The target is a DUF1735 domain-containing protein from Hymenobacter.

Target sequence: MTMFRTLKIGITTALAATAGLLTSCLQAPDYPTAPQINFKELKVDRYNFGIGYTPVDSVRLTIDFTDGDGDLGLSITGDQEAPYNPTKPDGTYNRTTHNYFITPYKRTNPNSPFEAVATSSTGEYNSRFPPLFSADAKPGPLKGTLTLTTPFFLGTPFRPGDEVRFEVTIMDRALNESNKITTSSYIVEKP

Starting nanobody, numbered sequentially along the chain: QVKLEESGGGSVQTGGSLRLTCAASGRTLFPFAMGWFRQAPGKEREFVSGIDWDGSNTGYADSVKGRFTISRDNAKNTVDLQMNSLKPEDTAIYYCAARKFGSISGWEEFYNYWGQGTQVTVSS

Computed backbone of the complex, before any changes:
């Protein structure tokens, strides 16, 4: 009955020995790894809804990711307090409310540079993707694929004949932003 | 521009059911993430439920989870909120909202188009 209390004293002595090992670690940086992403696939599906309705292009973008500390994703109904709140104290957009950042680019002919598409509001293409693993998943490094789909009405911001591509980053919960990737391009189809 | 109109509001006794419909004109709702919000007298407008453009994700406020069901019918250009087991605390003006880009959000600031609202009154 008292044997476990003797073992606890032995554990305390072992913790004192590990304190000496912590001295050797004081020179190592304690630096969390930002997520890393690679472009995998862009697939575009055209949807038609009949006469009088503007077609929609569904842009499906797939990336590979790694994240050293396993903290990817934000909840739609949770994660509403700072730093994930939607607006800064001055009322402007708070970028850290989102974790998926996409910038559309287009050009009208192959001899022109790609130019970023003008936005009507800051962050209008940005989104949250949810936590990628359950709450019961082991903490630690994450690796996998992420597919995010953005629908666009034909004509705005892309017109038939435009060549379109995207730049993408993601952000972990510690606010580390990934490297930026550029997708393959596609040509917007006629109606 | 899309125009949103809510219908199906009214008065009902505690424990009753109502079905709200948000109908759109001008454009298809297909690419929009859709949300229902409500505002009770003297309170801030709050998120109730949302559904992504393809129906793949839905979200519910804790206070309505298990009692309310959101659905969309892109062919009819509508989004519905089935409200069961209604309580007096559910009394509010209910608003339909559409977000142009991105997934559903619990924050009204990310929704671009709003309906005029429909009154729901739940009596004891």
């Amino acid at each position: 009955m008292t044997m476990f209390r003797t073992l606890k004293i032995g554990i305390t002595t072992a913790l004192a020995a590990t304190a000496g090992l912590l001295t050797s670690c004081l020179q190592a940086p304690d630096y969390p790894t930002a997520p890393q992403i690679n472009f995998k696939e862009l697939k575009v599906d055209r949807y038609n809804f009949g006469i009088g309705y503007t077609p929609v292009d569904s842009v499906r973008l797939t990336i590979d990711f790694t994240d050293g500390d396993g903290d990817l994703g934000l909840s739609i109904t949770g994660d509403q307090e700072a730093p994930y709140n939607p607006t800064k104290p001055d009322g402007t957009y708070n970028r850290t409310t989102h974790n998926y950042f996409i910038t559309p680019y287009k050009r009208t002919n192959p001899n022109s540079p790609f130019e970023a598409v003008a936005t009507s509001s800051t962050g209008e293409y940005n989104s949250r993707f949810p936590p990628l693993f359950s709450a019961d998943a082991k903490p630690g490094p994450l690796k996998g694929t992420l597919t995010l789909t953005t629908p666009f009405f034909l004509g705005t911001p892309f017109r038939p004949g435009d060549e379109v591509r995207f730049e993408v980053t993601i952000m972990d919960r510690a606010l580390n932003e990934s490297n930026k990737i550029t997708t393959s391009s596609y040509i917007v189809e006629k109606p | 521009q899309v125009k949103l109109e809510e219908s199906g509001g009214g008065s009902v006794q505690t424990g009753g059911s109502l079905r709200l419909t948000c109908a759109a004109s001008g454009r298809t709702l297909f690419p929009f993430a859709m949300g229902w919000f409500r505002q009770a007298p003297g309170k801030e407008r709050e998120f109730v439920s949302g559904i992504d453009w393809d129906g793949s994700n839905t979200g519910y406020a804790d206070s309505v989870k298990g009692r309310f069901t959101i659905s969309r019918d892109n062919a009819k250009n509508t989004v519905d909120l089935q409200m069961n087991s209604l309580k007096p605390e559910d009394t509010a003006i209910y608003y339909c909202a559409a977000r142009k880009f991105g997934s559903i959000s619990g924050w009204e600031e990310f929704y671009n188009y709003w309906g005029q609202g429909t009154q729901v009154t739940v009596s004891s």

All structures here are modelled, and every effect on binding is predicted from them rather than measured.

After F110→Y in CDR3, the binder is predicted to hold the target far more loosely than the starting design does. F110 lies against target P86, Y93, T97 and H98, whereas tyrosine keeps only H98. The added hydroxyl may be too polar or too bulky for this site. F110 stays.

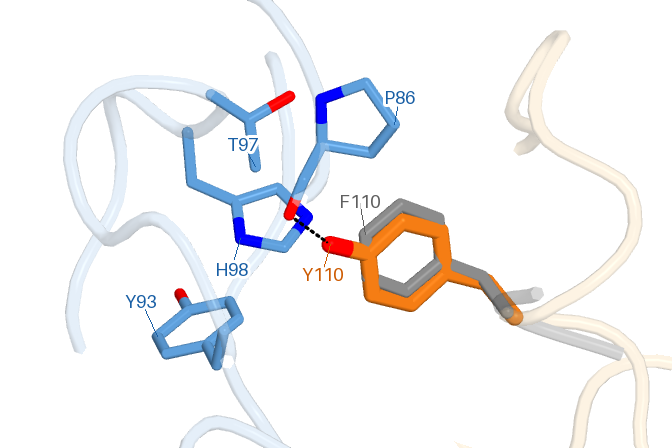
Binder F110→Y beside target P86, Y93, T97 and H98, with the old side chain gray, the new one orange and the target's residues blue. The close-ups each come from a single predicted structure, whose polar contacts are dashed; some don't hold up in repeat predictions, and the text doesn't count them.

With F30→G in CDR1, predicted affinity is about unchanged. The phenylalanine rests on target Y47, F49 and V56, while glycine only grazes F49. Binder W53 and F101 pick up contacts with target S58 and T150, respectively, which may offset the loss. The change is not kept.

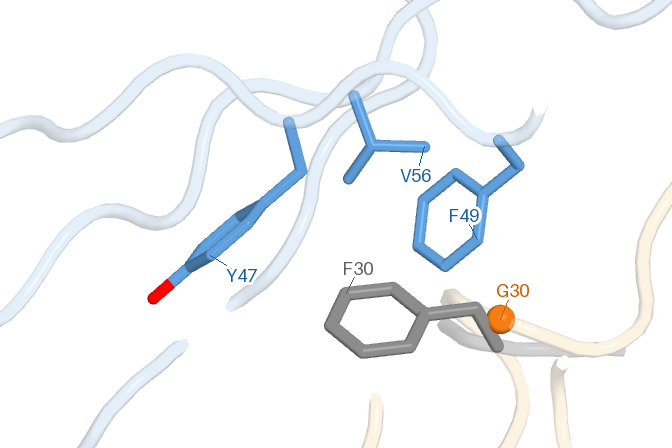
Binder F30→G with target Y47, F49 and V56.

R99→Y in CDR3 is expected to impair binding severely. Arginine hydrogen-bonds to the backbone of target N126, and a rigid ring may be unable to replace that long, flexible donor. The variant has no reliable modelled pose, so the explanation is tentative. R99 stays.

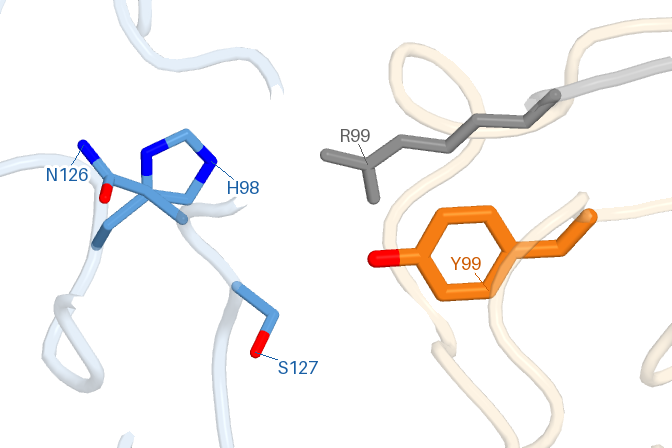
Binder R99→Y with target H98, N126 and S127.

After F30→I, the modelled binder holds on about as tightly as the parent, the best design so far. Isoleucine makes no consistent target contact, the binder settles differently, and its T28 leaves target F49. Together with the glycine variant, this suggests that the ring at position 30 contributes little overall. The parent is retained.

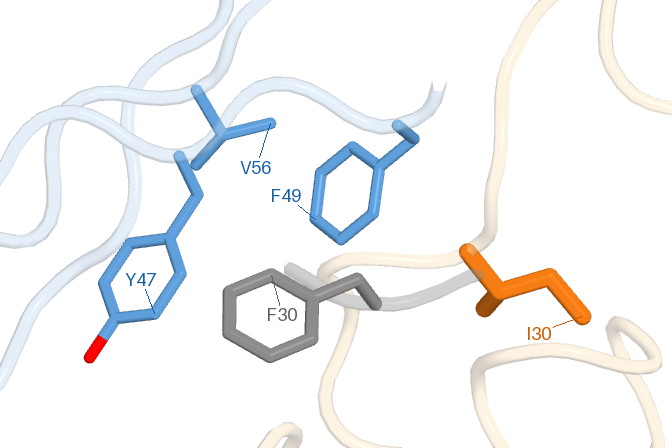
Binder F30→I with target Y47, F49 and V56.

Once F32→Y is in CDR1, predicted affinity is higher. Both rings lie against target F153, on a strand, so the aromatic pairing survives the added hydroxyl. No new contact accounts for the gain. This variant becomes the parent.

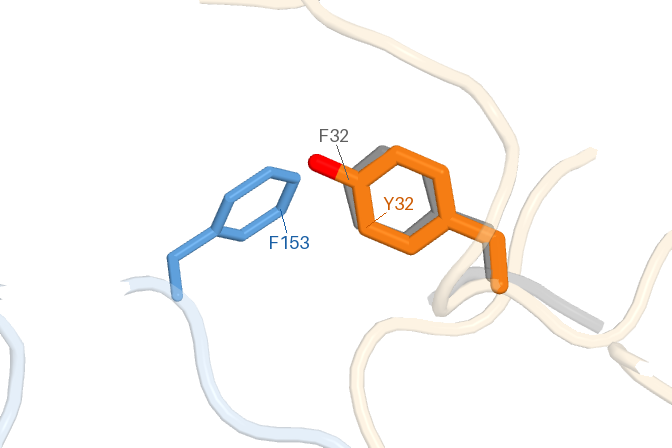
Binder F32→Y with target F153.

G106→A in CDR3 is expected to make little difference to binding. Glycine skims target I76, and alanine also brushes T77 and Q80. The binder repositions, and its S103 backbone gains a hydrogen bond to target S127. A methyl group seems to fit beside this target loop without adding much, and G106 stays.

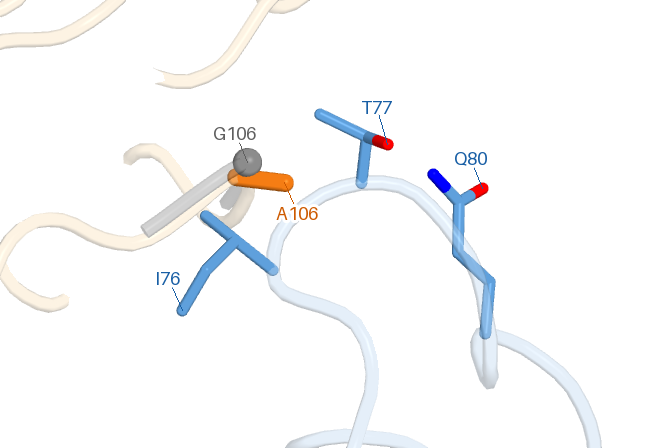
Binder G106→A with target I76, T77 and Q80.

After W107→H in CDR3, the binder's predicted grip is far looser than the parent's. Histidine still meets target Q80 and P86, as tryptophan does, but the salt bridge from binder K100 to target E124 disappears. A smaller, more polar ring may support CDR3 less well against these loops. The change is dropped.

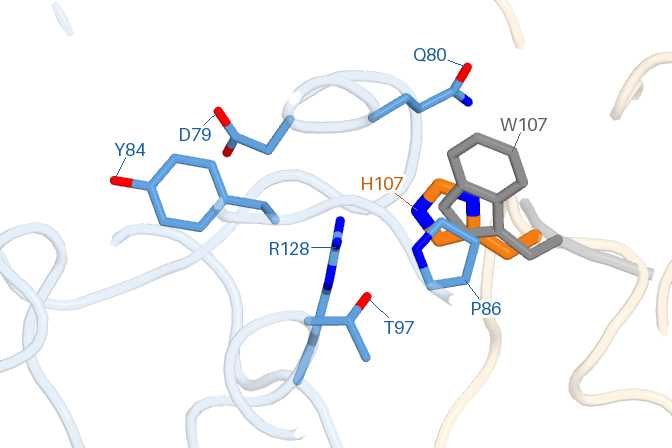
Binder W107→H with target D79, Q80, Y84, P86, T97 and R128.

With S103→P in CDR3, computed affinity is lower. Serine hydrogen-bonds to the backbone of target R128, whereas proline simply leans on S127. A new backbone-to-backbone hydrogen bond between binder G106 and target I76 does not make up the difference. Proline cannot donate a hydrogen bond and constrains the loop, either of which could matter. The parent stands.

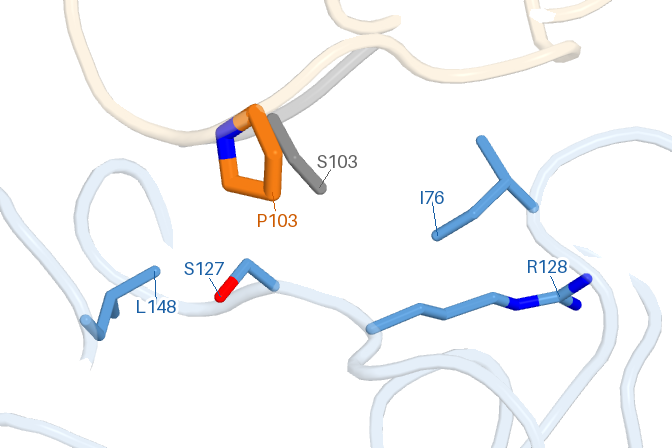
Binder S103→P with target I76, S127, R128 and L148.

I104→S in CDR3 is predicted to leave binding much as it is. Serine gives up most of isoleucine's hydrophobic contact with target I76. However, binder N57 now meets I76, and binder S103 gains hydrogen bonds to target S127, perhaps compensating. I104 is retained.

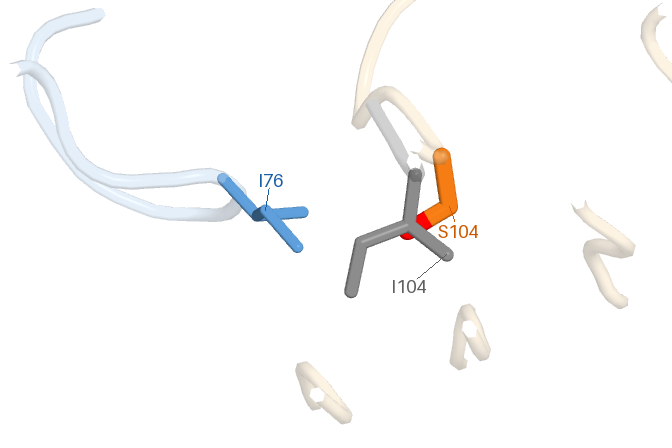
Binder I104→S with target I76.

After R27→K in CDR1, the binder is expected to hold on about as firmly as the parent. Both residues lie against target F153, and either long, positively charged side chain seems to suit that ring. R27 stays.

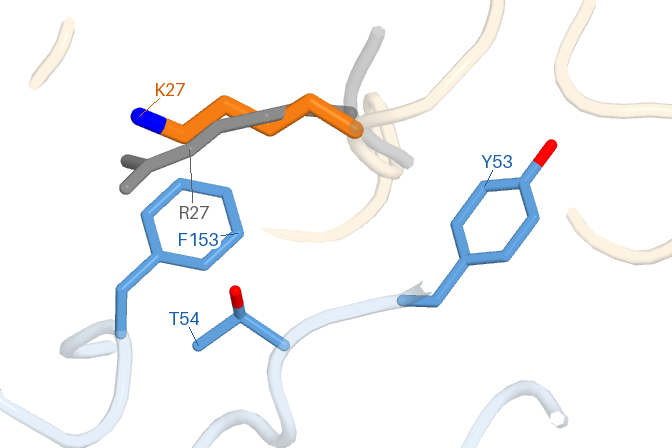
Binder R27→K with target Y53, T54 and F153.

With R99→Y, now in the parent carrying Y32, predicted affinity is again far lower. Tyrosine loses the hydrogen bond to target N126 and hardly reaches that residue. The binder moves, with its T28, F30 and W53 leaving target F153, V56 and P151, respectively. New contacts from binder W53 to target M3 and F4, and from binder K100 to target E124, do not rescue it. Arginine appears to help fix the whole binder's orientation, and it stays.

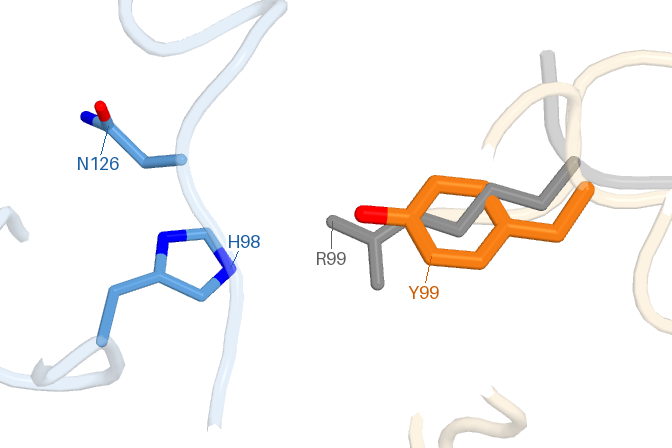
Binder R99→Y with target H98 and N126.

G59→L in CDR2 is expected to weaken binding greatly. Glycine only grazes target T77, while leucine presses on I76 and T77, and binder I104 loses its contact with I76. Since I104→S is tolerated, that loss alone is an unlikely cause. More plausibly, leucine crowds the target loop. G59 remains.

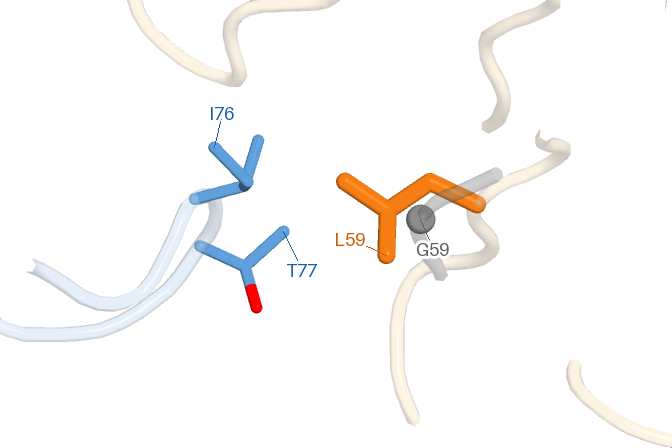
Binder G59→L with target I76 and T77.

After S103→H, the binder is predicted to hold on more tightly than the parent. Histidine trades serine's hydrogen bond to the target R128 backbone for one to the T149 backbone, and it rests against S127 and L148. Binder W53 also gains a contact with target S58 and its own hydrogen bond to the T149 backbone. Unlike proline, histidine offers both packing surface and a polar group, which may suit this strand. The variant becomes the parent, carrying Y32 and H103.

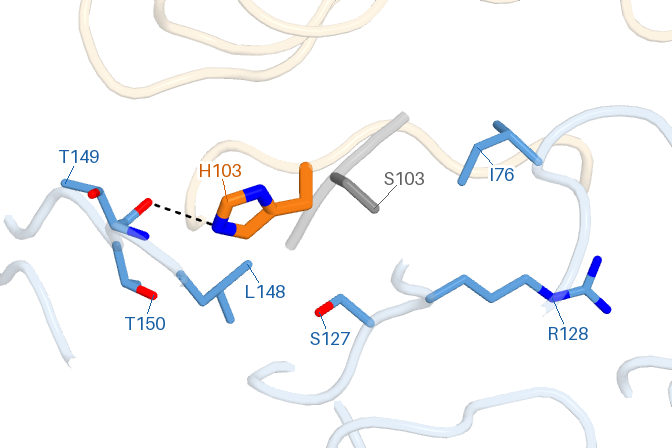
Binder S103→H with target I76, S127, R128, L148, T149 and T150.

Once K100→R is in CDR3, computed affinity is essentially the same. Both side chains hydrogen-bond to target S120 and form a salt bridge with E124, so either positive group appears to serve. K100 stays.

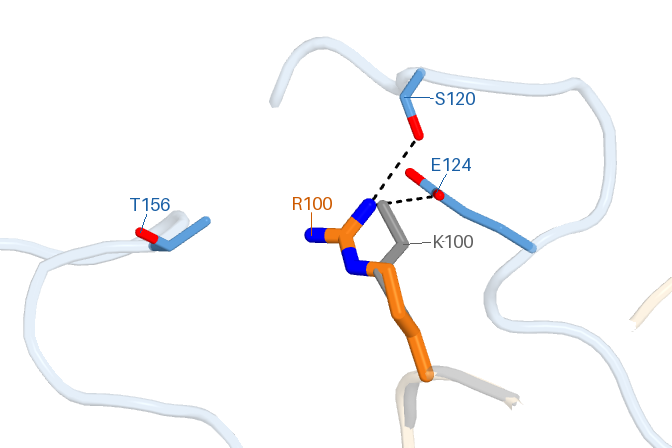
Binder K100→R with target S120, E124 and T156.

P31→L in CDR1 is predicted to impair binding. Proline sits against target V56, P151 and F153, and leucine exchanges V56 for F152. Binder T28 and F101 gain contacts with target Y53 and T150, respectively, but these do not compensate. Proline's compact ring may fit these strands better or hold CDR1 in shape. The change is dropped.

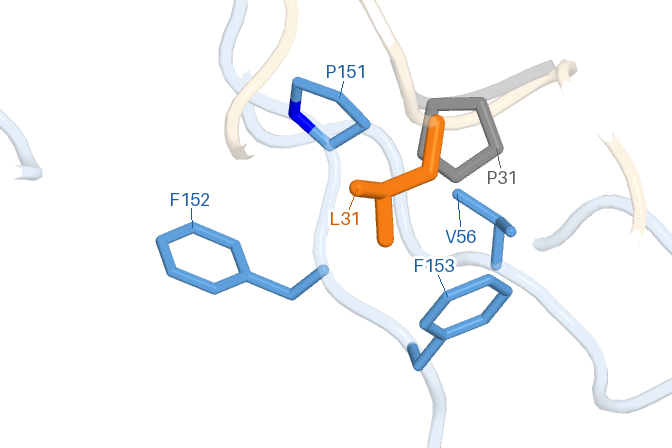
Binder P31→L with target V56, P151, F152 and F153.

After P31→W, the modelled hold is looser than the parent's. Tryptophan keeps target P151 and F153 but, like leucine, loses V56. Both larger residues give up that contact and proline's backbone constraint, so these variants cannot separate the two explanations. P31 stays.

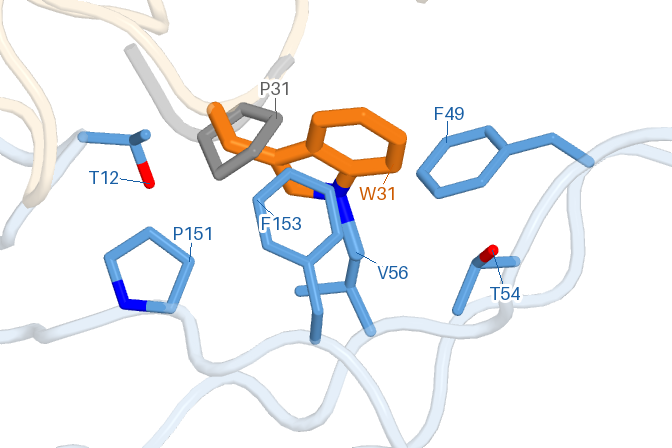
Binder P31→W with target T12, F49, T54, V56, P151 and F153.

With W107→F, predicted affinity is higher. Phenylalanine preserves tryptophan's contacts with target Q80 and P86 and also lies against R128, where an aromatic face can suit a positive charge. Histidine is also smaller than tryptophan yet fares much worse, so the gain probably reflects a ring that is both compact and nonpolar. The change is kept.

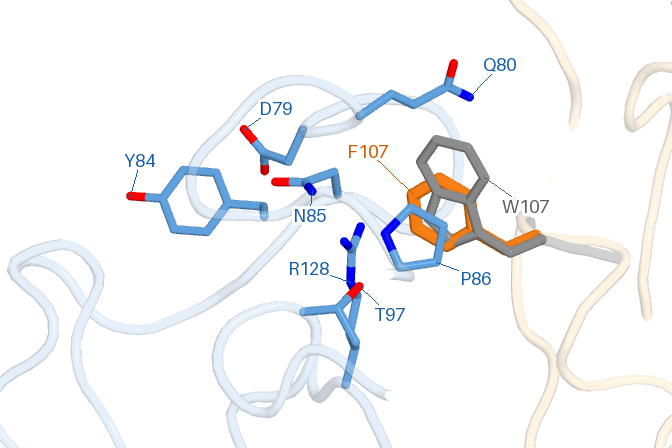
Binder W107→F with target D79, Q80, Y84, N85, P86, T97 and R128.

The best design overall combines F32→Y, S103→H and W107→F. It is predicted to bind far better than the starting nanobody, and its interface is modelled with confidence.

Final sequence: QVKLEESGGGSVQTGGSLRLTCAASGRTLFPYAMGWFRQAPGKEREFVSGIDWDGSNTGYADSVKGRFTISRDNAKNTVDLQMNSLKPEDTAIYYCAARKFGHISGFEEFYNYWGQGTQVTVSS

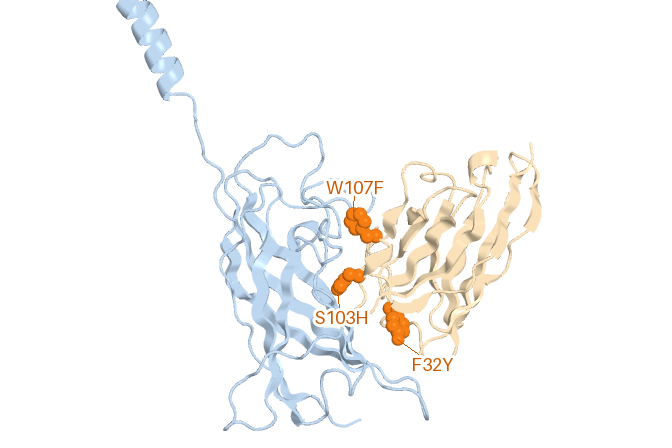
The final complex, with the target pale blue, the binder pale orange and the side chains that differ from the start shown as orange spheres.

Against this target, the predictions favor a CDR3 that combines nonpolar rings with well-placed hydrogen bonds. Phenylalanine suits binder position 110, against target P86, Y93, T97 and H98, and position 107, against Q80, P86 and R128. Binder R99 reaches the target N126 backbone, and either lysine or arginine at 100 pairs with target E124. Binder H103 bonds to the target T149 backbone and, in the final model, to T150 as well.

Along the target's strands, the models favor a compact proline at binder position 31 and tyrosine at 32, both against target F153. Binder W53 and F101 also contact these strands but are untested. Positions 27, 30, 104 and 106 tolerate the changes tried, without predicted gain. The predictions argue against tyrosine at 99 or 110, histidine at 107, proline at 103, and bulky replacements for P31 or G59.